Substitutions in a minibinder against a Desulfovibrio universal stress protein

The binder covers a patch of this universal stress protein made of a strand near the C-terminus, the loops and helix preceding it, and parts of the N-terminal region. Every structure and binding outcome described here comes from computation, not measurement.

Target sequence: MSYERVLLPVSGKHSGERALKALSQARKLDPREIILLHAVAPSVGSPMPNLTSDKQDVTVKAEALLAPLAAELDHAGIAHQTVILHGLPVETIVKTAREMDAEAIVMFSDGHDDLADKLFGSITEHVLRSTPLPVLVVRQ

Starting binder, 67 residues: MVEKIIVRKASGEYVEIDARGMTKDEILSLLERRFPEEVTVYLVLPDGNIATFRGPRLYQRIRNFLN

In silico complex, binder last:
């Protein structure tokens, strides 16, 4: 299988080892390019939203979240882009996939073993219902 | 290779199909014949990952994934 562009959303909750696992699965799709996306959700009750230093701090943290993945792709010689956007995760994922012409989305899901009538977590379920693109769900 | 296919109908009903040993063409033929209506298709893969497909061009996207 071969894809021009694959979107890999990375949450702070699924960073580190889980993000690297999802990246390895995205690489199995043999993409020409991987888009690394982090959606910075609005913080309800944040003391000082929209301050310049707060935005820079959040962006720096988001960049640090994605850096290990970008480094892995650099080392492997795989084209990639890093995208950090403010917005709700589902909306941001779907919008980015469309606007950047992704052909598939790869997402890590925690897998709720005791959710017999649901296959995935809430964000993953909503993404798959909101996009016509294939979604590869990487599970524990 | 696909181990299992899960098809979810618009009603919320789902059908599980053992796909072990089926070729790409057999999978696509089965899905197109048995589910001509709009459905969501989940392909359960040997590594535990699940590839999901829905919406327009469903079978084109599945075919591309299985190539």
């Amino acid at each position: 299988m071969s894809y021009e562009r694959v979107l890999l959303p990375v949450s702070g909750k699924h960073s580190g080892e889980r993000a690297l696992k999802a990246l390895s699965q995205a690489r199995k799709l043999d993409p020409r390019e991987i888009i690394l996306l982090h959606a910075v959700a609005p913080s309800v009750g944040s003391p000082m939203p929209n301050l310049t230093s707060d935005k820079q701090d959040v962006t720096v943290k988001a960049e640090a979240l994605l850096a290990p993945l970008a480094a892995e792709l650099d080392h492997a010689g795989i084209a990639h882009q890093t995208v950090i956007l403010h917005g709700l995760p589902v909306e941001t994922i779907v919008k980015t996939a469309r606007e950047m012409d992704a052909e598939a989305i790869v997402m890590f899901s925690d897998g709720h073993d005791d959710l017999a009538d649901k296959l995935f977590g809430s964000i993953t379920e909503h993404v798959l219902r909101s996009t016509p693109l294939p979604v590869l769900v990487v599970r524990q | 290779m696909v181990e299992k296919i899960i098809v979810r109908k618009a009603s919320g009903e789902y059908v599980e199909i053992d796909a072990r040993g089926m070729t790409k063409d057999e999978i696509l033929s089965l899905l197109e014949r048995r589910f001509p209506e709009e459905v969501t298709v989940y392909l359960v893969l040997p590594d535990g990952n699940i590839a999901t497909f829905r919406g327009p061009r469903l079978y084109q996207r599945i075919r591309n994934f299985l190539n």

The binder's fourth strand pairs with target V135 and V137 through backbone hydrogen bonds. Each mutant is made from the current lead, the best design so far, and compared with it. Substitutions always refer to the binder.

1. The N49→E mutant is predicted to be a far worse binder than the starting design. In the fourth strand, asparagine hydrogen-bonds to target Q25 and rests against V138. Glutamate yields no reliable model of the complex, so a poorly tolerated charge is only a possible explanation.

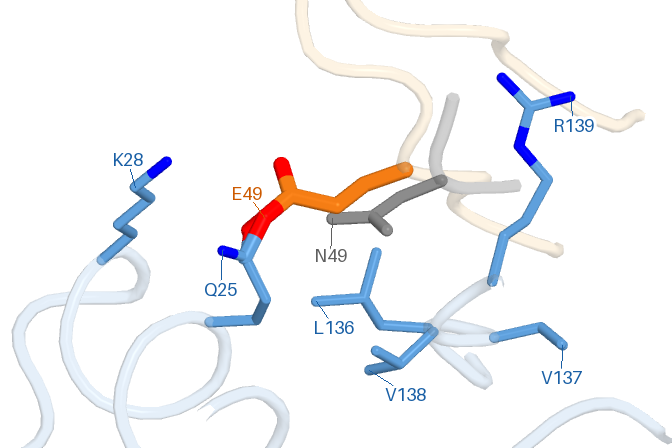
N49→E, with the old side chain gray, the new one orange, and target residues including Q25 and V138 blue. Each close-up shows one of several predicted models, with close polar atoms joined by dashes; only those that persist from model to model count as bonds in the text.

2. For D47→L, the computed outcome is strongly negative. This loop aspartate only grazes target Q25 and K28, and leucine finds no lasting contact, while binder R61 loses its packing against target L133. These small changes do not readily explain so large a drop.

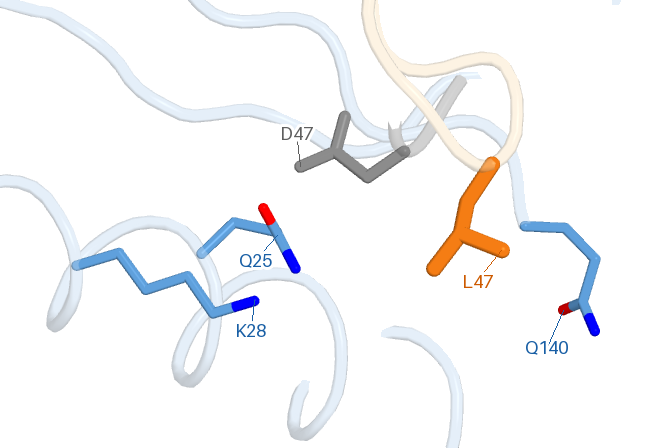
D47→L with target Q25, K28 and Q140.

3. T52→M has little expected effect on affinity. This fourth-strand position keeps its backbone pairing with target V135 and its contact with L128, but loses F120 and the hydroxyl's bond to the V135 backbone. Threonine stays for now.

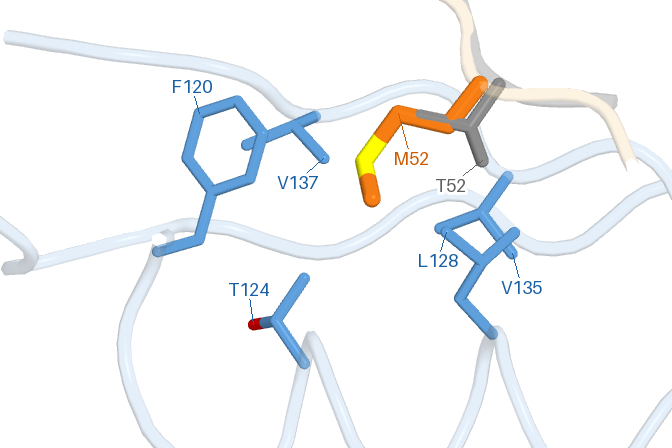
T52→M with target F120, L128 and V135.

4. G48→R gives a better predicted binder and becomes the current lead. Glycine, at the start of the fourth strand, only brushes target R139. Arginine forms a salt bridge with target D113, and its backbone hydrogen-bonds to R139. These gains apparently outweigh having two positive charges close together.

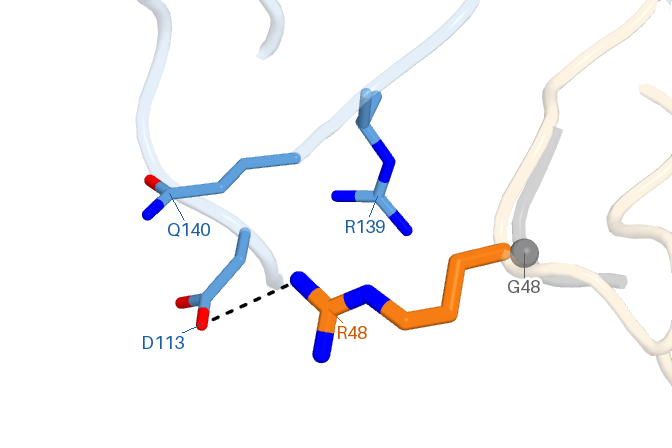
G48→R with target D113, R139 and Q140.

5. R61→K is computed to be strongly positive for binding and joins R48 in the current lead. From the second helix, both side chains hydrogen-bond to the backbone of target P132 and lie against P134, but lysine drops the L133 contact. Its smaller charged tip may fit better, although the contacts do not explain the gain.

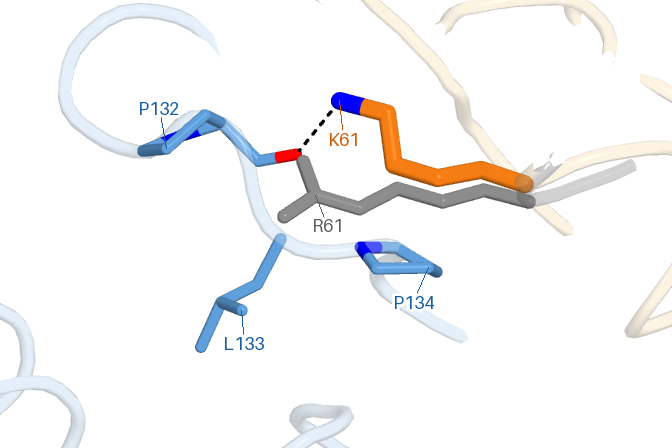
R61→K with target P132, L133 and P134.

6. The predicted effect of T52→V on affinity is beneficial, and it is carried forward. Valine gives up the hydroxyl's hydrogen bond but keeps the strand pairing and the packing against target F120 and L128. A nonpolar side chain of threonine's shape plausibly suits these hydrophobic neighbours. Binder R54 also gains hydrogen bonds to the target backbone at L128 and R129.

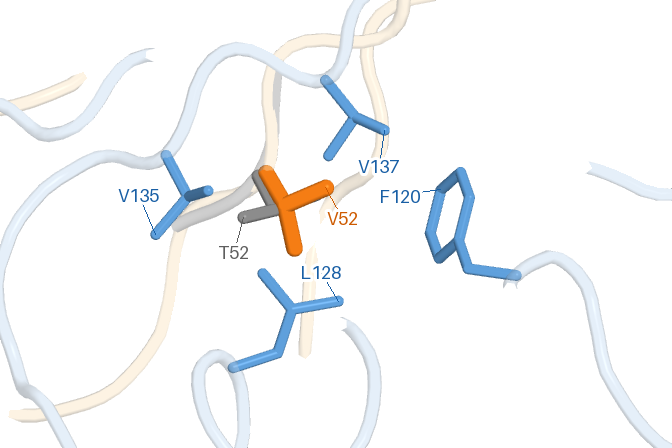
T52→V with target F120, L128 and V135.

7. The N67→Q mutant is modelled to bind about as well as the current lead. The terminal asparagine has no stable target contact in that design, whereas glutamine makes a backbone hydrogen bond with target M1. A bond between chain ends may be worth little, and N67 stays.

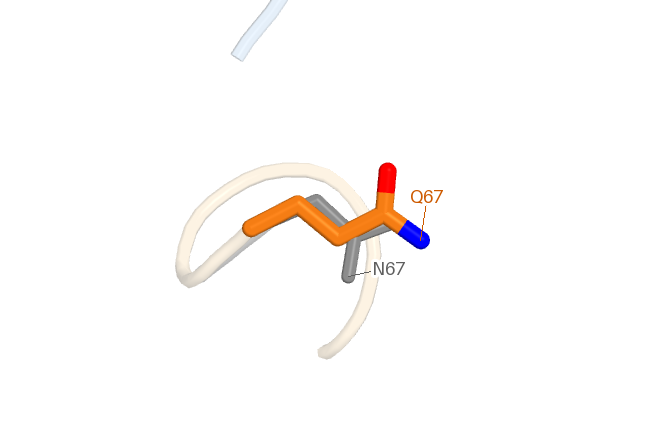
N67→Q, with no target residue near enough to draw.

8. R54→Y comes out strongly negative for computed binding. This loop arginine hydrogen-bonds to the backbone of target L128, R129 and T131, around the end of a helix. Tyrosine only skims that region, so the cost could lie in the lost bonds or in accommodating a rigid ring.

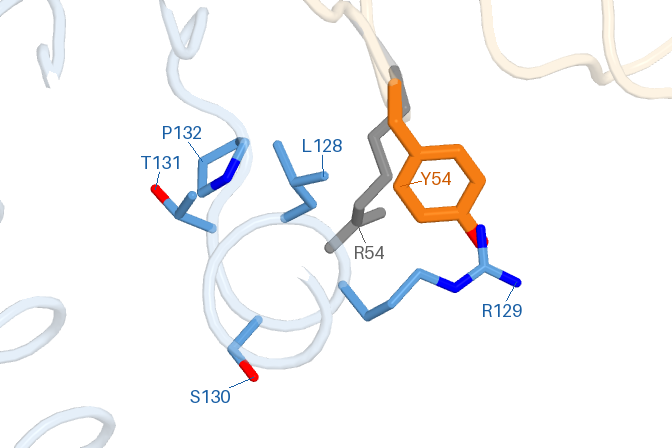
R54→Y with target L128, R129, T131 and P132.

9. No clear change in affinity is expected from R8→Y, and it is not kept. In the current lead, this first-strand arginine sits near the similarly charged target R129. Tyrosine removes that possible repulsion but makes no lasting contact itself.

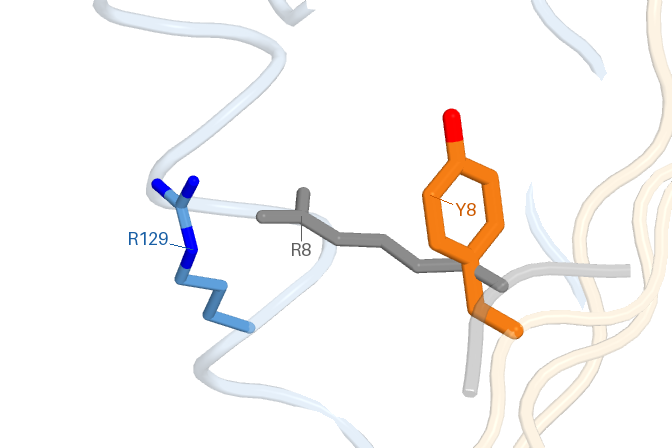
R8→Y with target R129.

10. N49→V makes about as good a predicted binder as the current lead. Valine loses the hydrogen bond to target Q25 but packs against Q25 and L136, and binder A51 and F65 also gain contact with L136. Packing may offset the lost bond, suggesting that glutamate's problem is its charge or length. N49 stays.

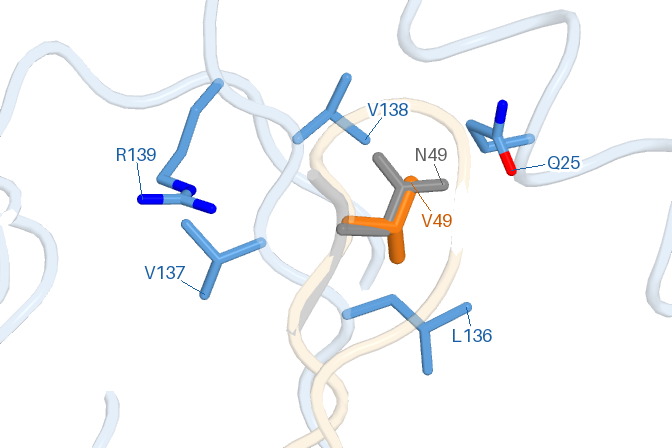
N49→V with target Q25, L136 and V138.

11. For Y42→W, computed binding falls far below the current lead. The third-strand tyrosine lies against target L119 and F120, while tryptophan keeps only F120. Binder V52 also loses F120, and R54 loses bonds to target L128 and R129, suggesting that the larger ring disturbs the surrounding fit.

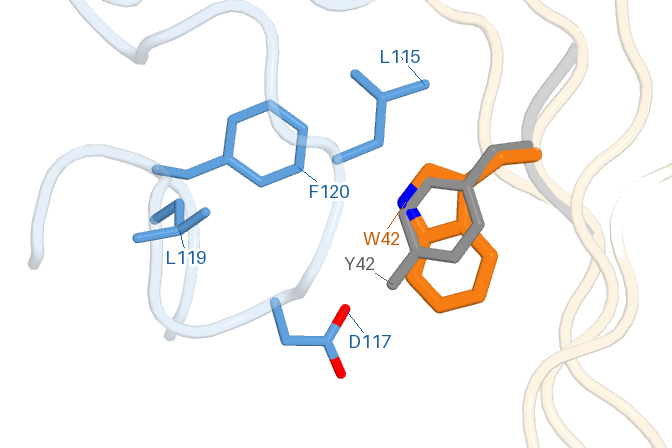
Y42→W with target L115, L119 and F120.

12. F65→V is expected to be highly detrimental to affinity. Phenylalanine reaches from the second helix to target L29, whereas valine merely grazes target Y3 and is probably too short to fill the space. The salt bridge between binder R48 and target D113 also disappears.

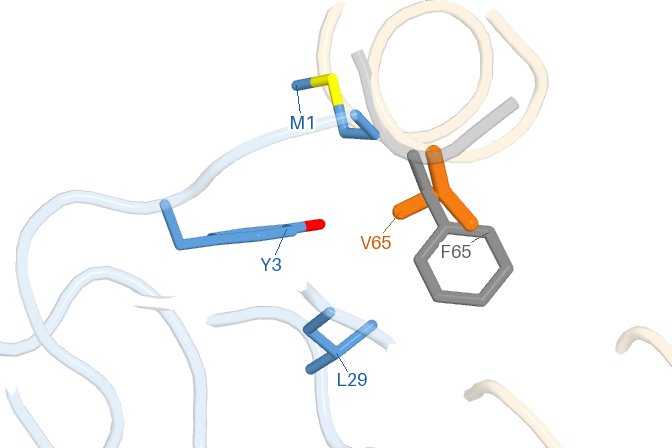
F65→V with target M1, Y3 and L29.

13. The Y14→M mutant roughly matches the current lead in predicted binding and is set aside. In the second strand, tyrosine hardly reaches target L115 and methionine has no consistent partner, as befits a peripheral position.

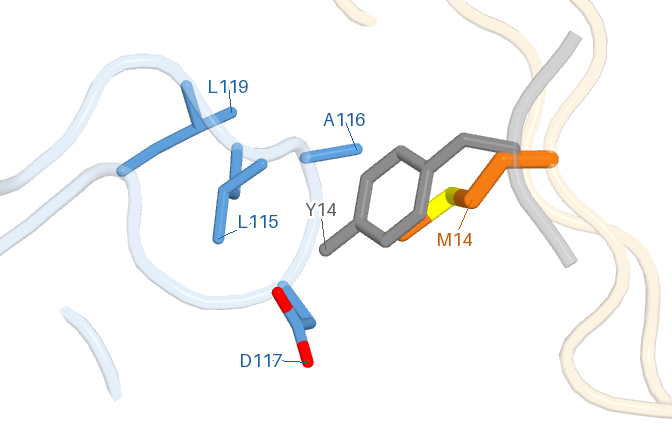
Y14→M with target L115, A116, D117 and L119.

14. The computed outcome of I50→A is negative for binding. Alanine preserves the strand pairing with target V137 and contact with F120, but loses the packing against R139. Binder Y42 also loses target L119, so isoleucine's bulk may help seat its neighbours.

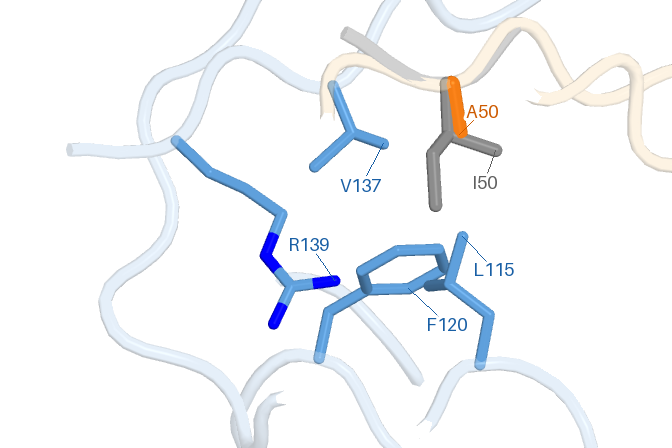
I50→A with target F120, V137 and R139.

15. V52→N sharply lowers predicted affinity. Asparagine keeps the backbone bond to target V135 and the contact with L128, but both it and binder Y42 lose touch with target F120. A polar amide probably suits this hydrophobic spot poorly.

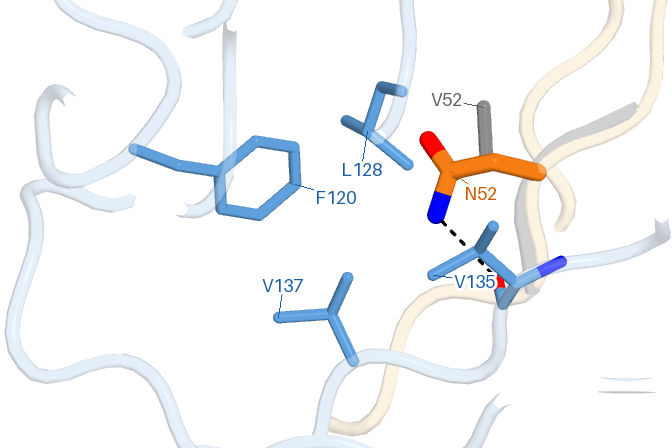
V52→N with target F120, L128 and V135.

16. N64→G is modelled to bind about as well as the current lead and is not adopted. Either residue in this second-helix position only brushes the target's N-terminus. Binder R54 loses its bonds to target L128 and R129 at no evident cost.

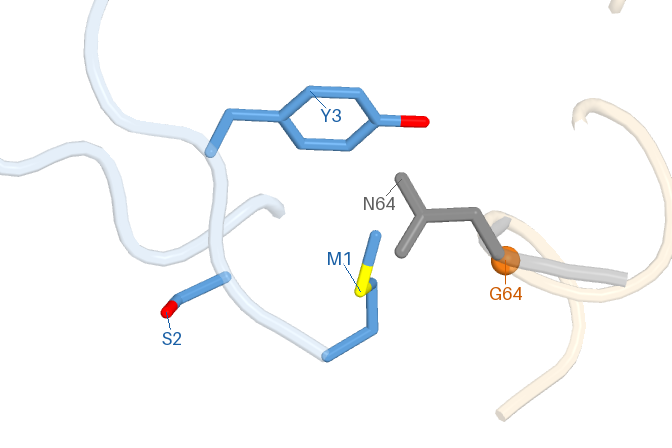
N64→G with target M1, S2 and Y3.

17. R54→S is essentially flat for computed binding, so arginine stays. Serine makes only glancing contacts and loses the hydrogen bonds to target L128, R129 and T131. Those bonds therefore seem dispensable, and tyrosine's penalty more likely comes from its bulky ring.

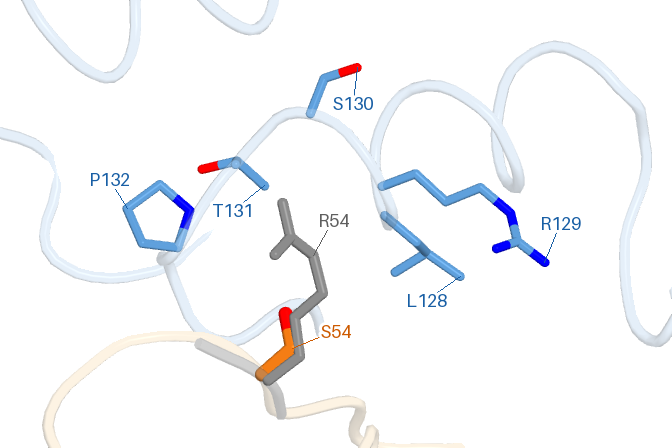
R54→S with target L128, R129, T131 and P132.

18. The expected effect of K61→L on affinity is strongly detrimental. Leucine still rests against target P134, but its side chain cannot hydrogen-bond to the P132 backbone. A donor seems important here, though it cannot be the whole story, since arginine also supplies one.

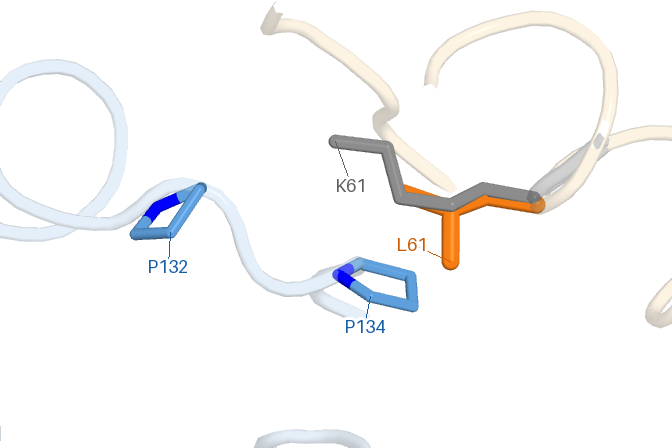
K61→L with target P132 and P134.

The best design overall is mutant 6, which carries G48→R, T52→V and R61→K and is predicted to bind far better than the start.

Final sequence: MVEKIIVRKASGEYVEIDARGMTKDEILSLLERRFPEEVTVYLVLPDRNIAVFRGPRLYQKIRNFLN

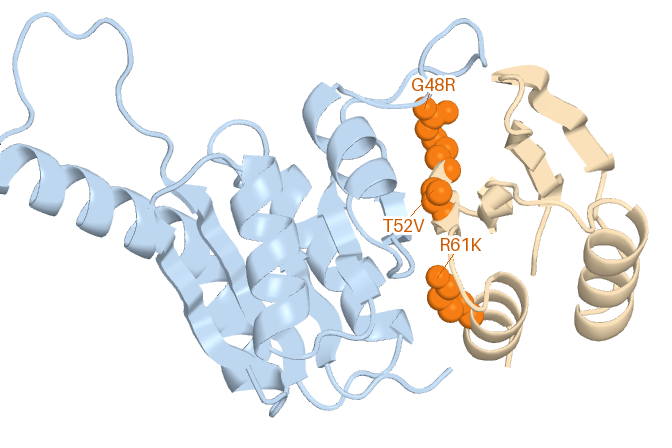
The final complex, with the target pale blue, the binder pale orange and the side chains that differ from the start as orange spheres.

The predictions favor a binder strand paired with target V135 and V137, supported by well-fitted hydrophobic side chains. Around target F120, that means a compact valine at binder position 52, isoleucine's bulk at 50 and tyrosine at 42, while phenylalanine at 65 reaches target L29. They also favor arginine at 48, near target D113, and lysine at 61, bonded to the backbone of target P132.

Binder positions 8, 14, 64 and 67 tolerate the substitutions tried, as 49 tolerates valine and 54 serine. The predictions argue against large replacement rings at 42 and 54, smaller side chains at 50 and 65, glutamate at 49, asparagine at 52, and leucine at 47 or 61.